# A minibinder for an archaeal VapC family toxin

Target sequence: MRELPSQVLVDADFFISILRGDELAGNALRLLDKALRGEVMLQTSSETYDDIISAYRSGGYTTEEIISLLSDIRSIPHRAIPITDEIALKAMELYAEHGGRGKLHYFDAFHIATAIKTQRPLITSDRYILENAERLGIKAIDLREV

Starting binder sequence: RRRRRRWRRRRTAEERKQARKNWKKNSELIKKEALESDGADEEAVEKVVALIDRINKINERYLKREERRQ

The predicted pose of the binder on its target:
């Protein structure tokens, strides 16, 4: 799993693992190293930003602290892929079919929809997505194996 | 999902201590691997090291912020 496609999507957990230094930070840093070497281009749905904003607001961070956090995230090399009306509709269709407790999460539906529309694989640590990638219509790569 | 619930909650002092240890270990390993990589040019290695150092400062800033909010 050391050879990756030239363009890949990451979810919010990629950025958070780097910023919090959790158990996946090493894998995330390896992926970032590959991006800096030009081996892959990292991309993420703009939903990543809304997910992170929502989480930190709930955690009691001020707007100013969140603006600083978003600036830090933007300093990690990636492209944000906007949520178009087509992607939003697809995301909700996916959620209606695959969503629920222990299944596809609301925010994850947008990452899946983006992967479908861009035809780019999603790097994730989410077990449900990894186990059900074919049913979801995407290629998924386990971050733990990077 | 579990990953969102995990990073949405406050970390304990012990978890923050472990995060600092994890970061130190991982950043040192990636820098070492970048310096030892065959075919890597000096400019690319410098970019990796600089970015990791900047992210380390960001990580420490967030850890300190979490400590003050306890």

## The site

The target is a type II toxin-antitoxin system VapC family toxin from a Candidatus Bathyarchaeota archaeon. The binder has 70 residues: an arginine-rich N-terminal loop, then two helices joined by a short loop.

Initially, the N-terminal loop lies near target I16, R20, D51 and A55. Helix 1 meets target G26, L29 and R30, while helix 2 runs from target L36 past I18, L19 and D72 to Y61. Residues belong to the binder unless marked as the target's.

Nothing here has been measured: the structures and all effects on binding come from a model.

## The loops and helix 2

Round 1 tests R6K/I55D. In the starting design, R6 forms a salt bridge with target E23 and I55 rests against target I18. The variant comes out behind in the prediction. It has no reliable pose, so its contacts cannot be read. Placing a carboxylate against a hydrophobic side chain is a plausible cause, though R6K may contribute.

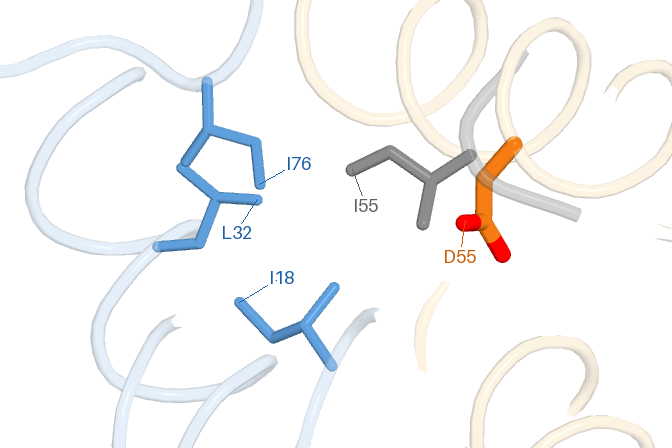
I55D, overlaid on the earlier pose near target I18, L32 and I76, with the old side chain gray, the new one orange and target residues blue. Each close-up shows one of several predicted models, with close polar atoms joined by dashes; only those that persist from model to model count as bonds in the text.

Round 2 makes A40Q/R69H. A40, between the helices, only grazes target R37. R69 hydrogen-bonds to the backbone of target G60, lies against target Y61 and pairs with target E65. The pair is predicted to improve binding and becomes the running best. Neither new residue holds a steady contact, but R65 now pairs with target E65 and D38 with target R37. These bridges may offset what R69 gave up, though neither mutation can be credited alone.

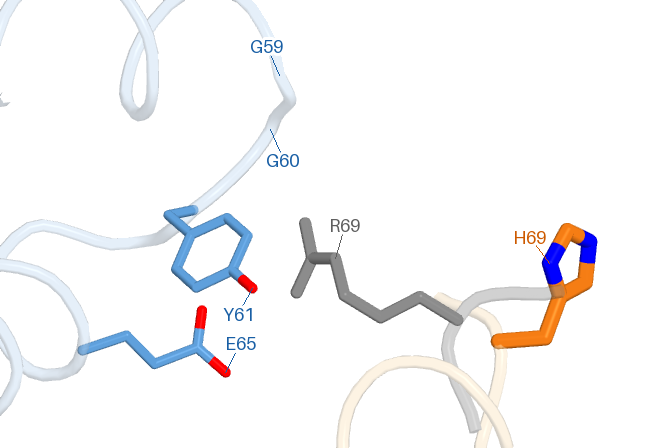
R69H beside target G60, Y61 and E65.

In round 3, R1F/R61N changes R1, which has no lasting contact, and R61, which bridges to target D72. Predicted binding is about the same, and the running best stands. F1 settles against target Y106 and F107, while N61 scarcely reaches target D72. The aromatic packing may balance the lost bridge, or both may matter little.

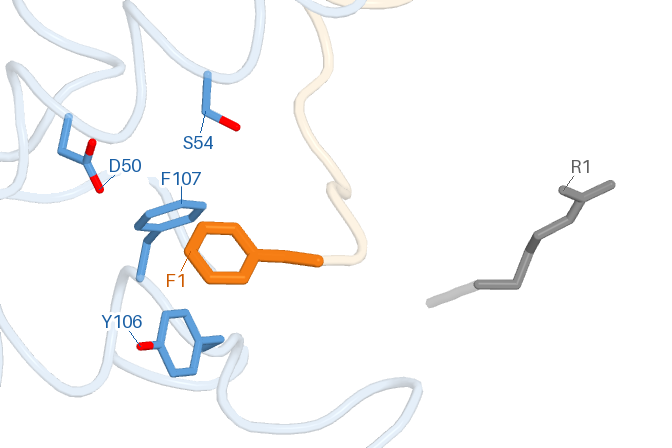
R1F near target Y106 and F107, with the old binder overlaid on the new pose.

Round 4 tries S37Y in the connecting loop, where the serine brushes target R37. The model sees little difference, and serine stays. Y37 lies along target R37 and hydrogen-bonds to target E39, but R5 loses a bridge to target D51. The added contacts bring no evident net benefit.

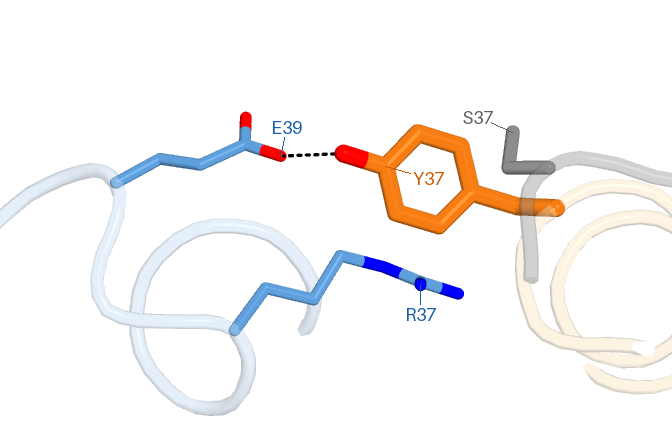
S37Y with target R37 and E39.

Round 5, R5E, reverses the charge of a residue that in the running best bridges to target D13, D51 and D108. The prediction is essentially level, and the mutation is not kept. E5 makes no stable contact, while R4 picks up target D51 and R3 meets target D13. Neighbouring arginines seem able to stand in for one another.

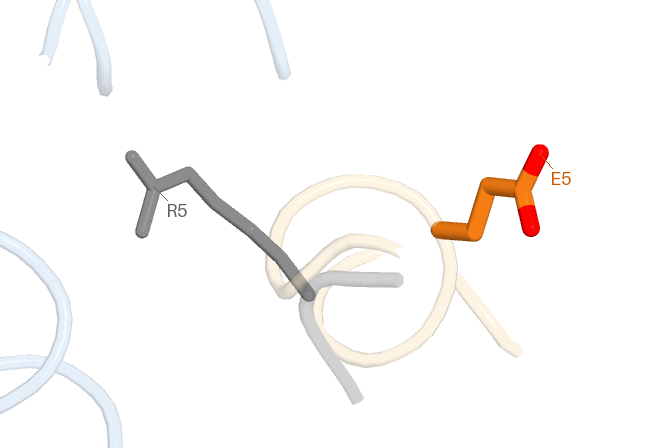
R5E, with the old binder overlaid on the new pose and no target residue near enough to draw.

## The helices along target L19, L29 and D72

Round 6 combines I30V/R61K. I30 in helix 1 touches target L29, R30 and D33, and R61 pairs with target D72. This variant comes out ahead in the prediction, and both mutations carry forward. V30 keeps target L29 and D33. K61 preserves the salt bridge and adds a hydrogen bond to target S68, while N59 gains one to the backbone of target I18. Slightly smaller side chains may seat the helices better, but their separate effects are unknown.

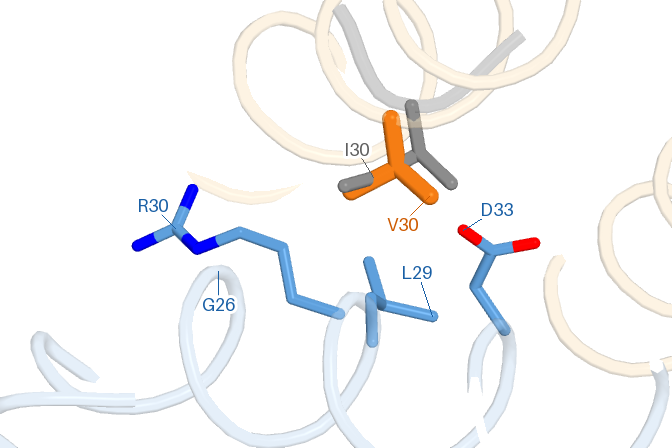
I30V among target G26, L29, R30 and D33.

Round 7 is N59Q, at a helix 2 residue that hydrogen-bonds to the backbone of target I18 and L19. By the model, the variant is more likely to bind, and it becomes the running best. Q59 keeps the bond to target I18 and leans on target L19, and I55 regains contact with target I18. The extra methylene probably adds packing while leaving the amide within reach of the backbone.

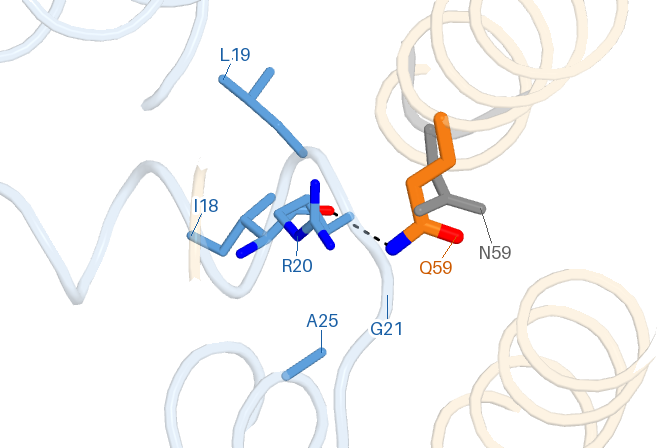
N59Q beside target I18, L19 and R20.

In round 8, Y62L replaces a tyrosine that contacts target L19, Y61, L69 and D72, with hydrogen bonds to target D72 and the backbone of target L69. Predicted binding hardly moves, so tyrosine remains. L62 still contacts target L19, Y61 and L69, without the hydrogen bonds. This suggests that covering the hydrophobic patch matters more than the hydroxyl does.

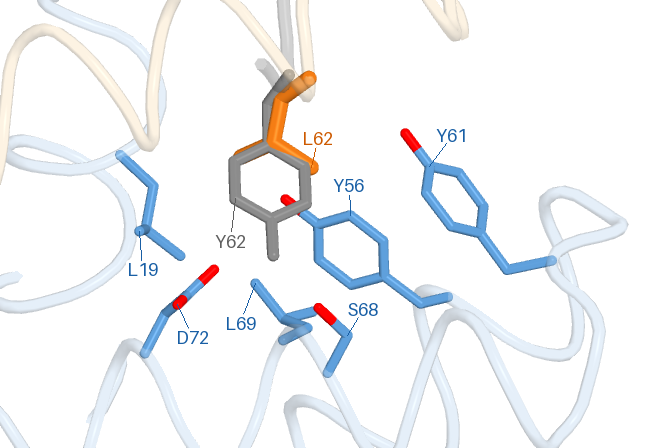
Y62L with target L19, Y61, L69 and D72.

Round 9 introduces W23L/R54N. W23 in helix 1 covers target A25 and L29, and R54 in helix 2 hydrogen-bonds to the backbone of target S75. Together they are predicted to impair binding and are dropped. L23 has no persistent contact, whereas N54 still bonds to target S75. Losing the broad indole surface is the likelier cause, although neither mutation is tested alone.

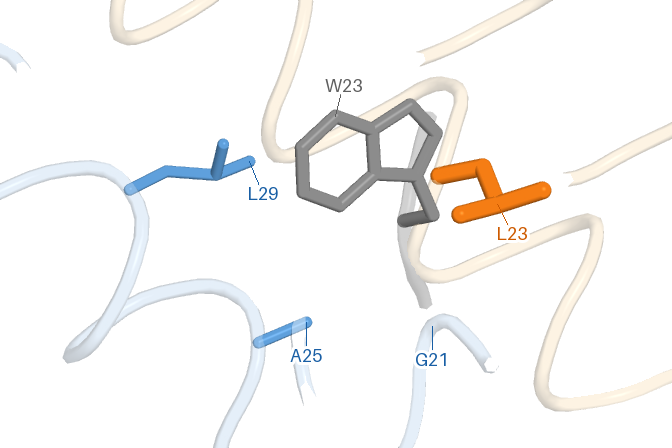
W23L near target G21, A25 and L29.

## Around target R20 and L36

Round 10 tests R11Y. R11 lies against target R20 and hydrogen-bonds to its backbone, which brings like charges close together. The variant is about as likely to bind, by the model, and is not adopted. Y11 keeps both the packing and the backbone bond. Removing the like charge gives no clear gain, perhaps because water already screens it.

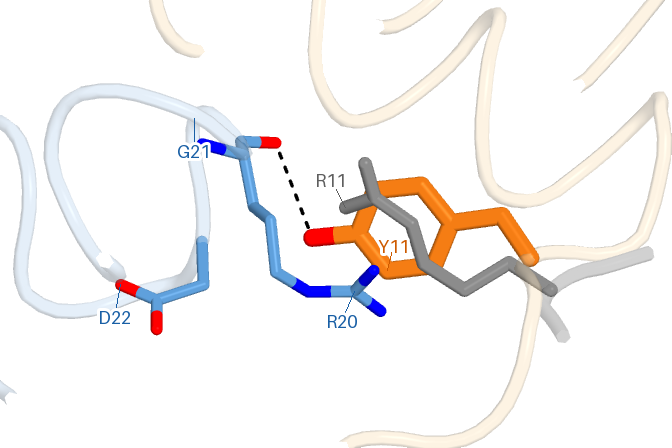
R11Y beside target R20, G21 and D22.

Round 11 makes V48A in helix 2, where the valine sits against target D33. It comes out behind in the prediction, and valine stays. A48 is only in glancing contact with target D33 and L36, and E33 loses its bridge to target R30. Alanine appears too small to fill the space.

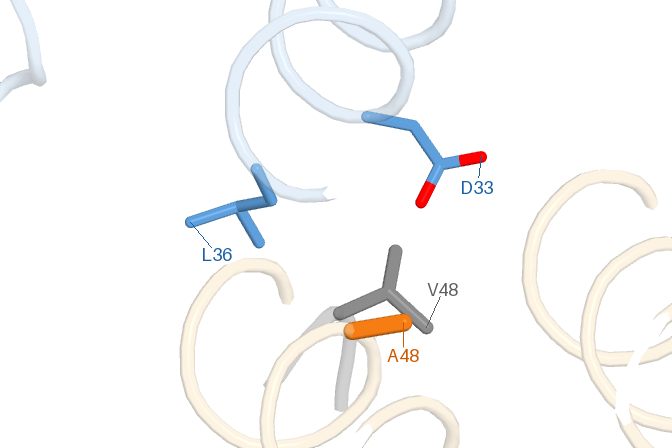
V48A facing target D33 and L36.

Round 12 pairs R8M/L63Y. R8 rests on target A55, and L63 just skims target R20. The predicted result is a tie, leaving the running best unchanged. M8 spreads over target A55, Y56 and G59, and Y63 lies against target R20 and bonds to its backbone. Meanwhile Y62 loses its packing on target L19 and its bond to target L69, which may cancel the gains.

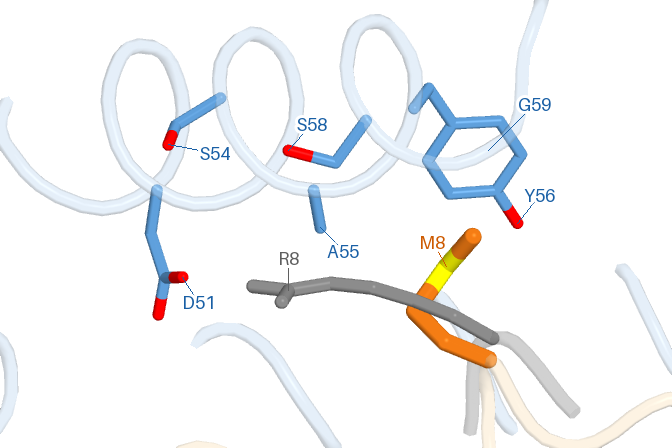
R8M with target A55, Y56 and G59.

In round 13, V48D/I58V alters V48, against target D33, and I58, against target D72. The variant falls far behind in the prediction and is discarded. D48 touches target L36 but puts its negative charge beside target D33, while V58 retains the contact with target D72. The bridges from E33 to target R30 and from D38 to target R37 disappear. Repulsion at position 48 is the most plausible explanation, though I58V may add to it.

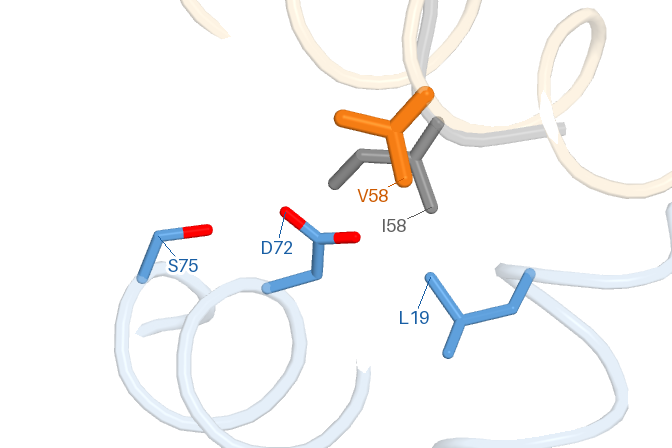
I58V near target L19, D72 and S75.

## The N-terminal loop and the faces of both helices

Round 14 changes the N-terminal loop with R3K/R4H/R8I. R3 and R4 have no settled contacts, and R8 touches target A55. The set is predicted to improve binding, and all of it joins the running best. The pose shifts: K3 meets target R101, H4 hydrogen-bonds to target Y95, and R6 bridges to target D13 and D51. I8 nestles among target I16, R20, A55 and Y56, making a backbone-to-backbone hydrogen bond with target A55, while W7 leaves target D13 and I16.

A branched hydrophobic residue may anchor the loop here. However, the mutations are not separated, and methionine at position 8 brought no net gain in round 12.

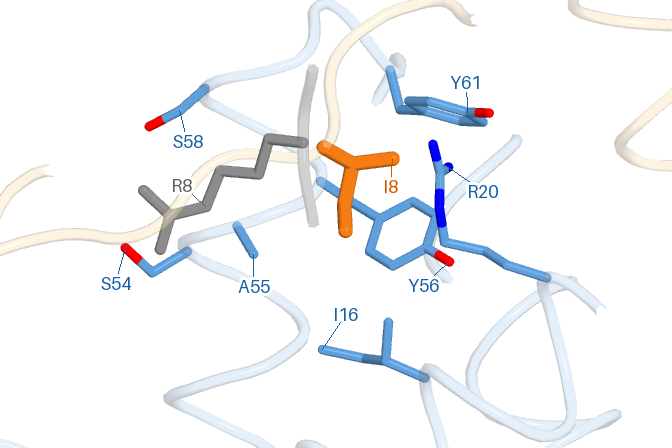
R8I among target I16, R20, A55 and Y56.

Round 15 tests V30A/R65Q/E66S. V30 contacts target L29, and E66 pairs with target R20. R65 bonds to the backbone of target G60, lies on target Y61 and bridges to target E65. By the model, this variant is much less likely to bind, and it is set aside. A30 still reaches target L29, but Q65 and S66 only graze target E65 and Y61, respectively. R10 takes over the contacts of R65, evidently without making up the loss. Removing both salt bridges from this end of helix 2 may be costly, and the smaller residue at 30 could also contribute.

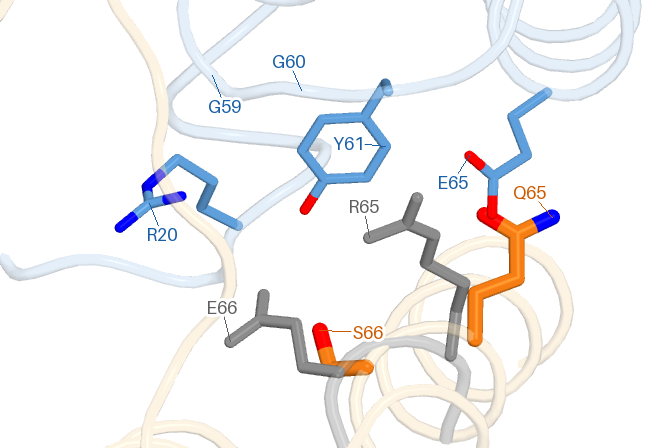
R65Q/E66S near target R20, G60, Y61 and E65.

Round 16 brings S27V/V48Y. S27 lightly touches target L29, and V48 sits against target D33 and L36. The pair is predicted to impair binding severely and is not retained. V27 remains marginal and Y48 touches the same residues as valine, while E33 loses target R30. The contacts alone do not explain so large a drop, but tyrosine may be too bulky for the space.

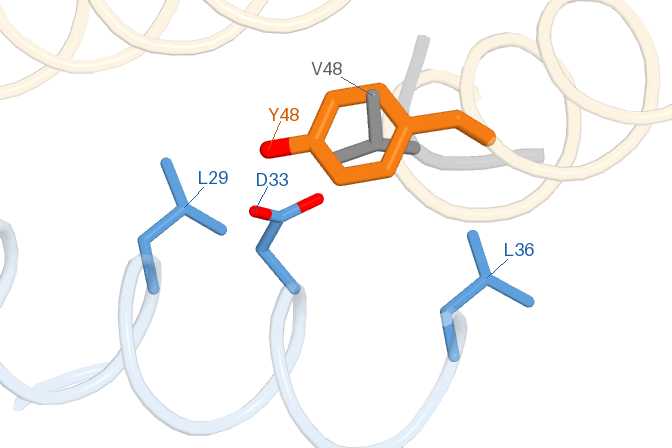
V48Y with target L29, D33 and L36.

Round 17 tries R10P/V48I. R10 has no consistent partner, and V48 again starts against target D33 and L36. The prediction shows no real change, and the running best holds. P10 makes no steady contact either, and I48 keeps the packing of valine. Together with the earlier variants, this suggests that position 48 suits a medium-sized, branched hydrophobic side chain.

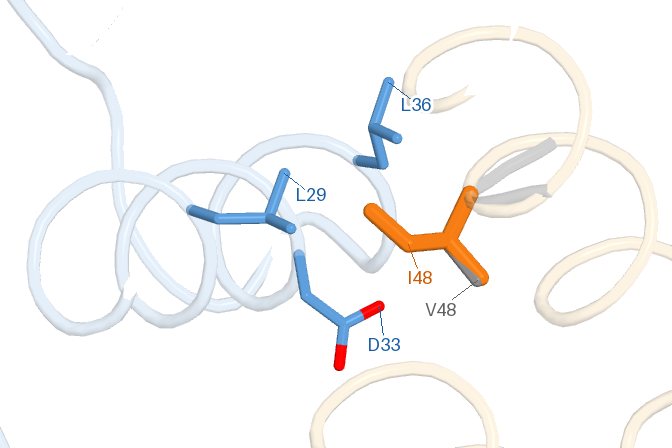
V48I with target L29, D33 and L36.

Round 18 makes K47Q/Q59H. K47 brushes target L36, while Q59 bonds to the backbone of target I18 and leans on target L19. The variant comes out behind in the prediction, and neither mutation is kept. Q47 has no regular contact. H59 bonds to the backbone of target I18 and L19 and packs against target R20 instead. Elsewhere, I8 loses its backbone bond, V48 leaves target D33 and L51 leaves target L32. The rigid ring may seat the helix less well than glutamine, though K47Q could share the cost.

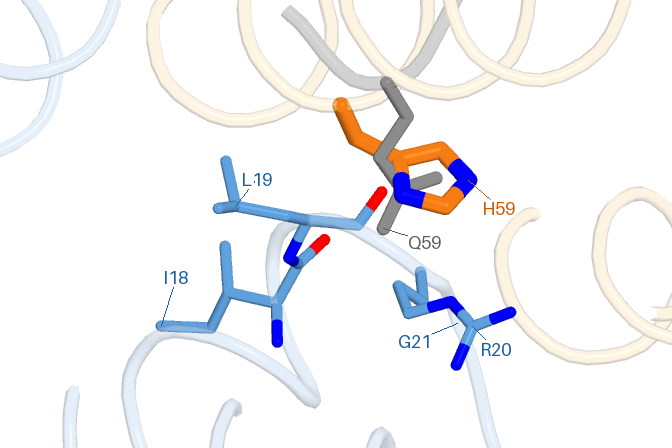
Q59H beside target I18, L19, R20 and G21.

## The whole interface

The best design is the one from round 14, carrying R3K/R4H/R8I/I30V/A40Q/N59Q/R61K/R69H. It comes out far ahead of the start in the prediction, and the model is confident in its interface.

Final binder sequence: RRKHRRWIRRRTAEERKQARKNWKKNSELVKKEALESDGQDEEAVEKVVALIDRINKIQEKYLKREERHQ

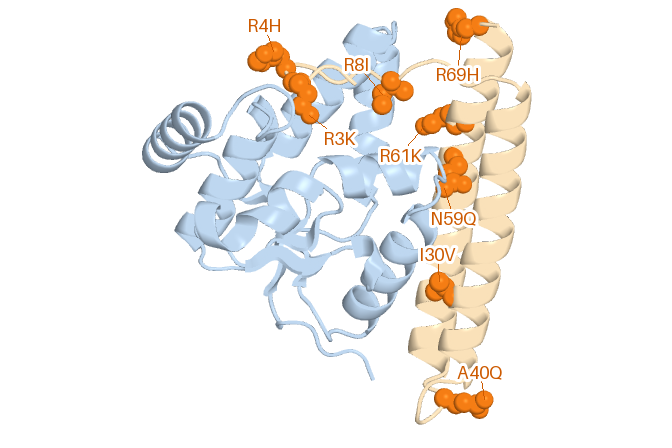
The final complex, with the target pale blue, the binder pale orange and side chains that differ from the start as orange spheres.

## What the target wants

The predictions favor hydrophobic packing along both helices. This comes from W23 and V30 at target L29, L51 at target L32, L36 and P77, and I55 at target I18. Position 48 does best with valine or isoleucine, and position 62 accepts tyrosine or leucine.

Among polar contacts, the clearest preference is glutamine at 59, bonded to the backbone of target I18. The favored design also matches charges, with K61 at target D72, R65 at target E65 and E66 at target R20. Its N-terminal loop places I8 against target I16, A55 and Y56, and R6 by target D13 and D51. Much of the support for these choices comes from combined mutations.

The predictions argue against alanine at 48. With less certainty, they also disfavor aspartate or tyrosine there, aspartate at 55, leucine at 23, histidine at 59, and removing the charges at 65 and 66 together. Adding aromatic residues at 1, 11, 37 or 63 brings no clear predicted gain in the variants tried.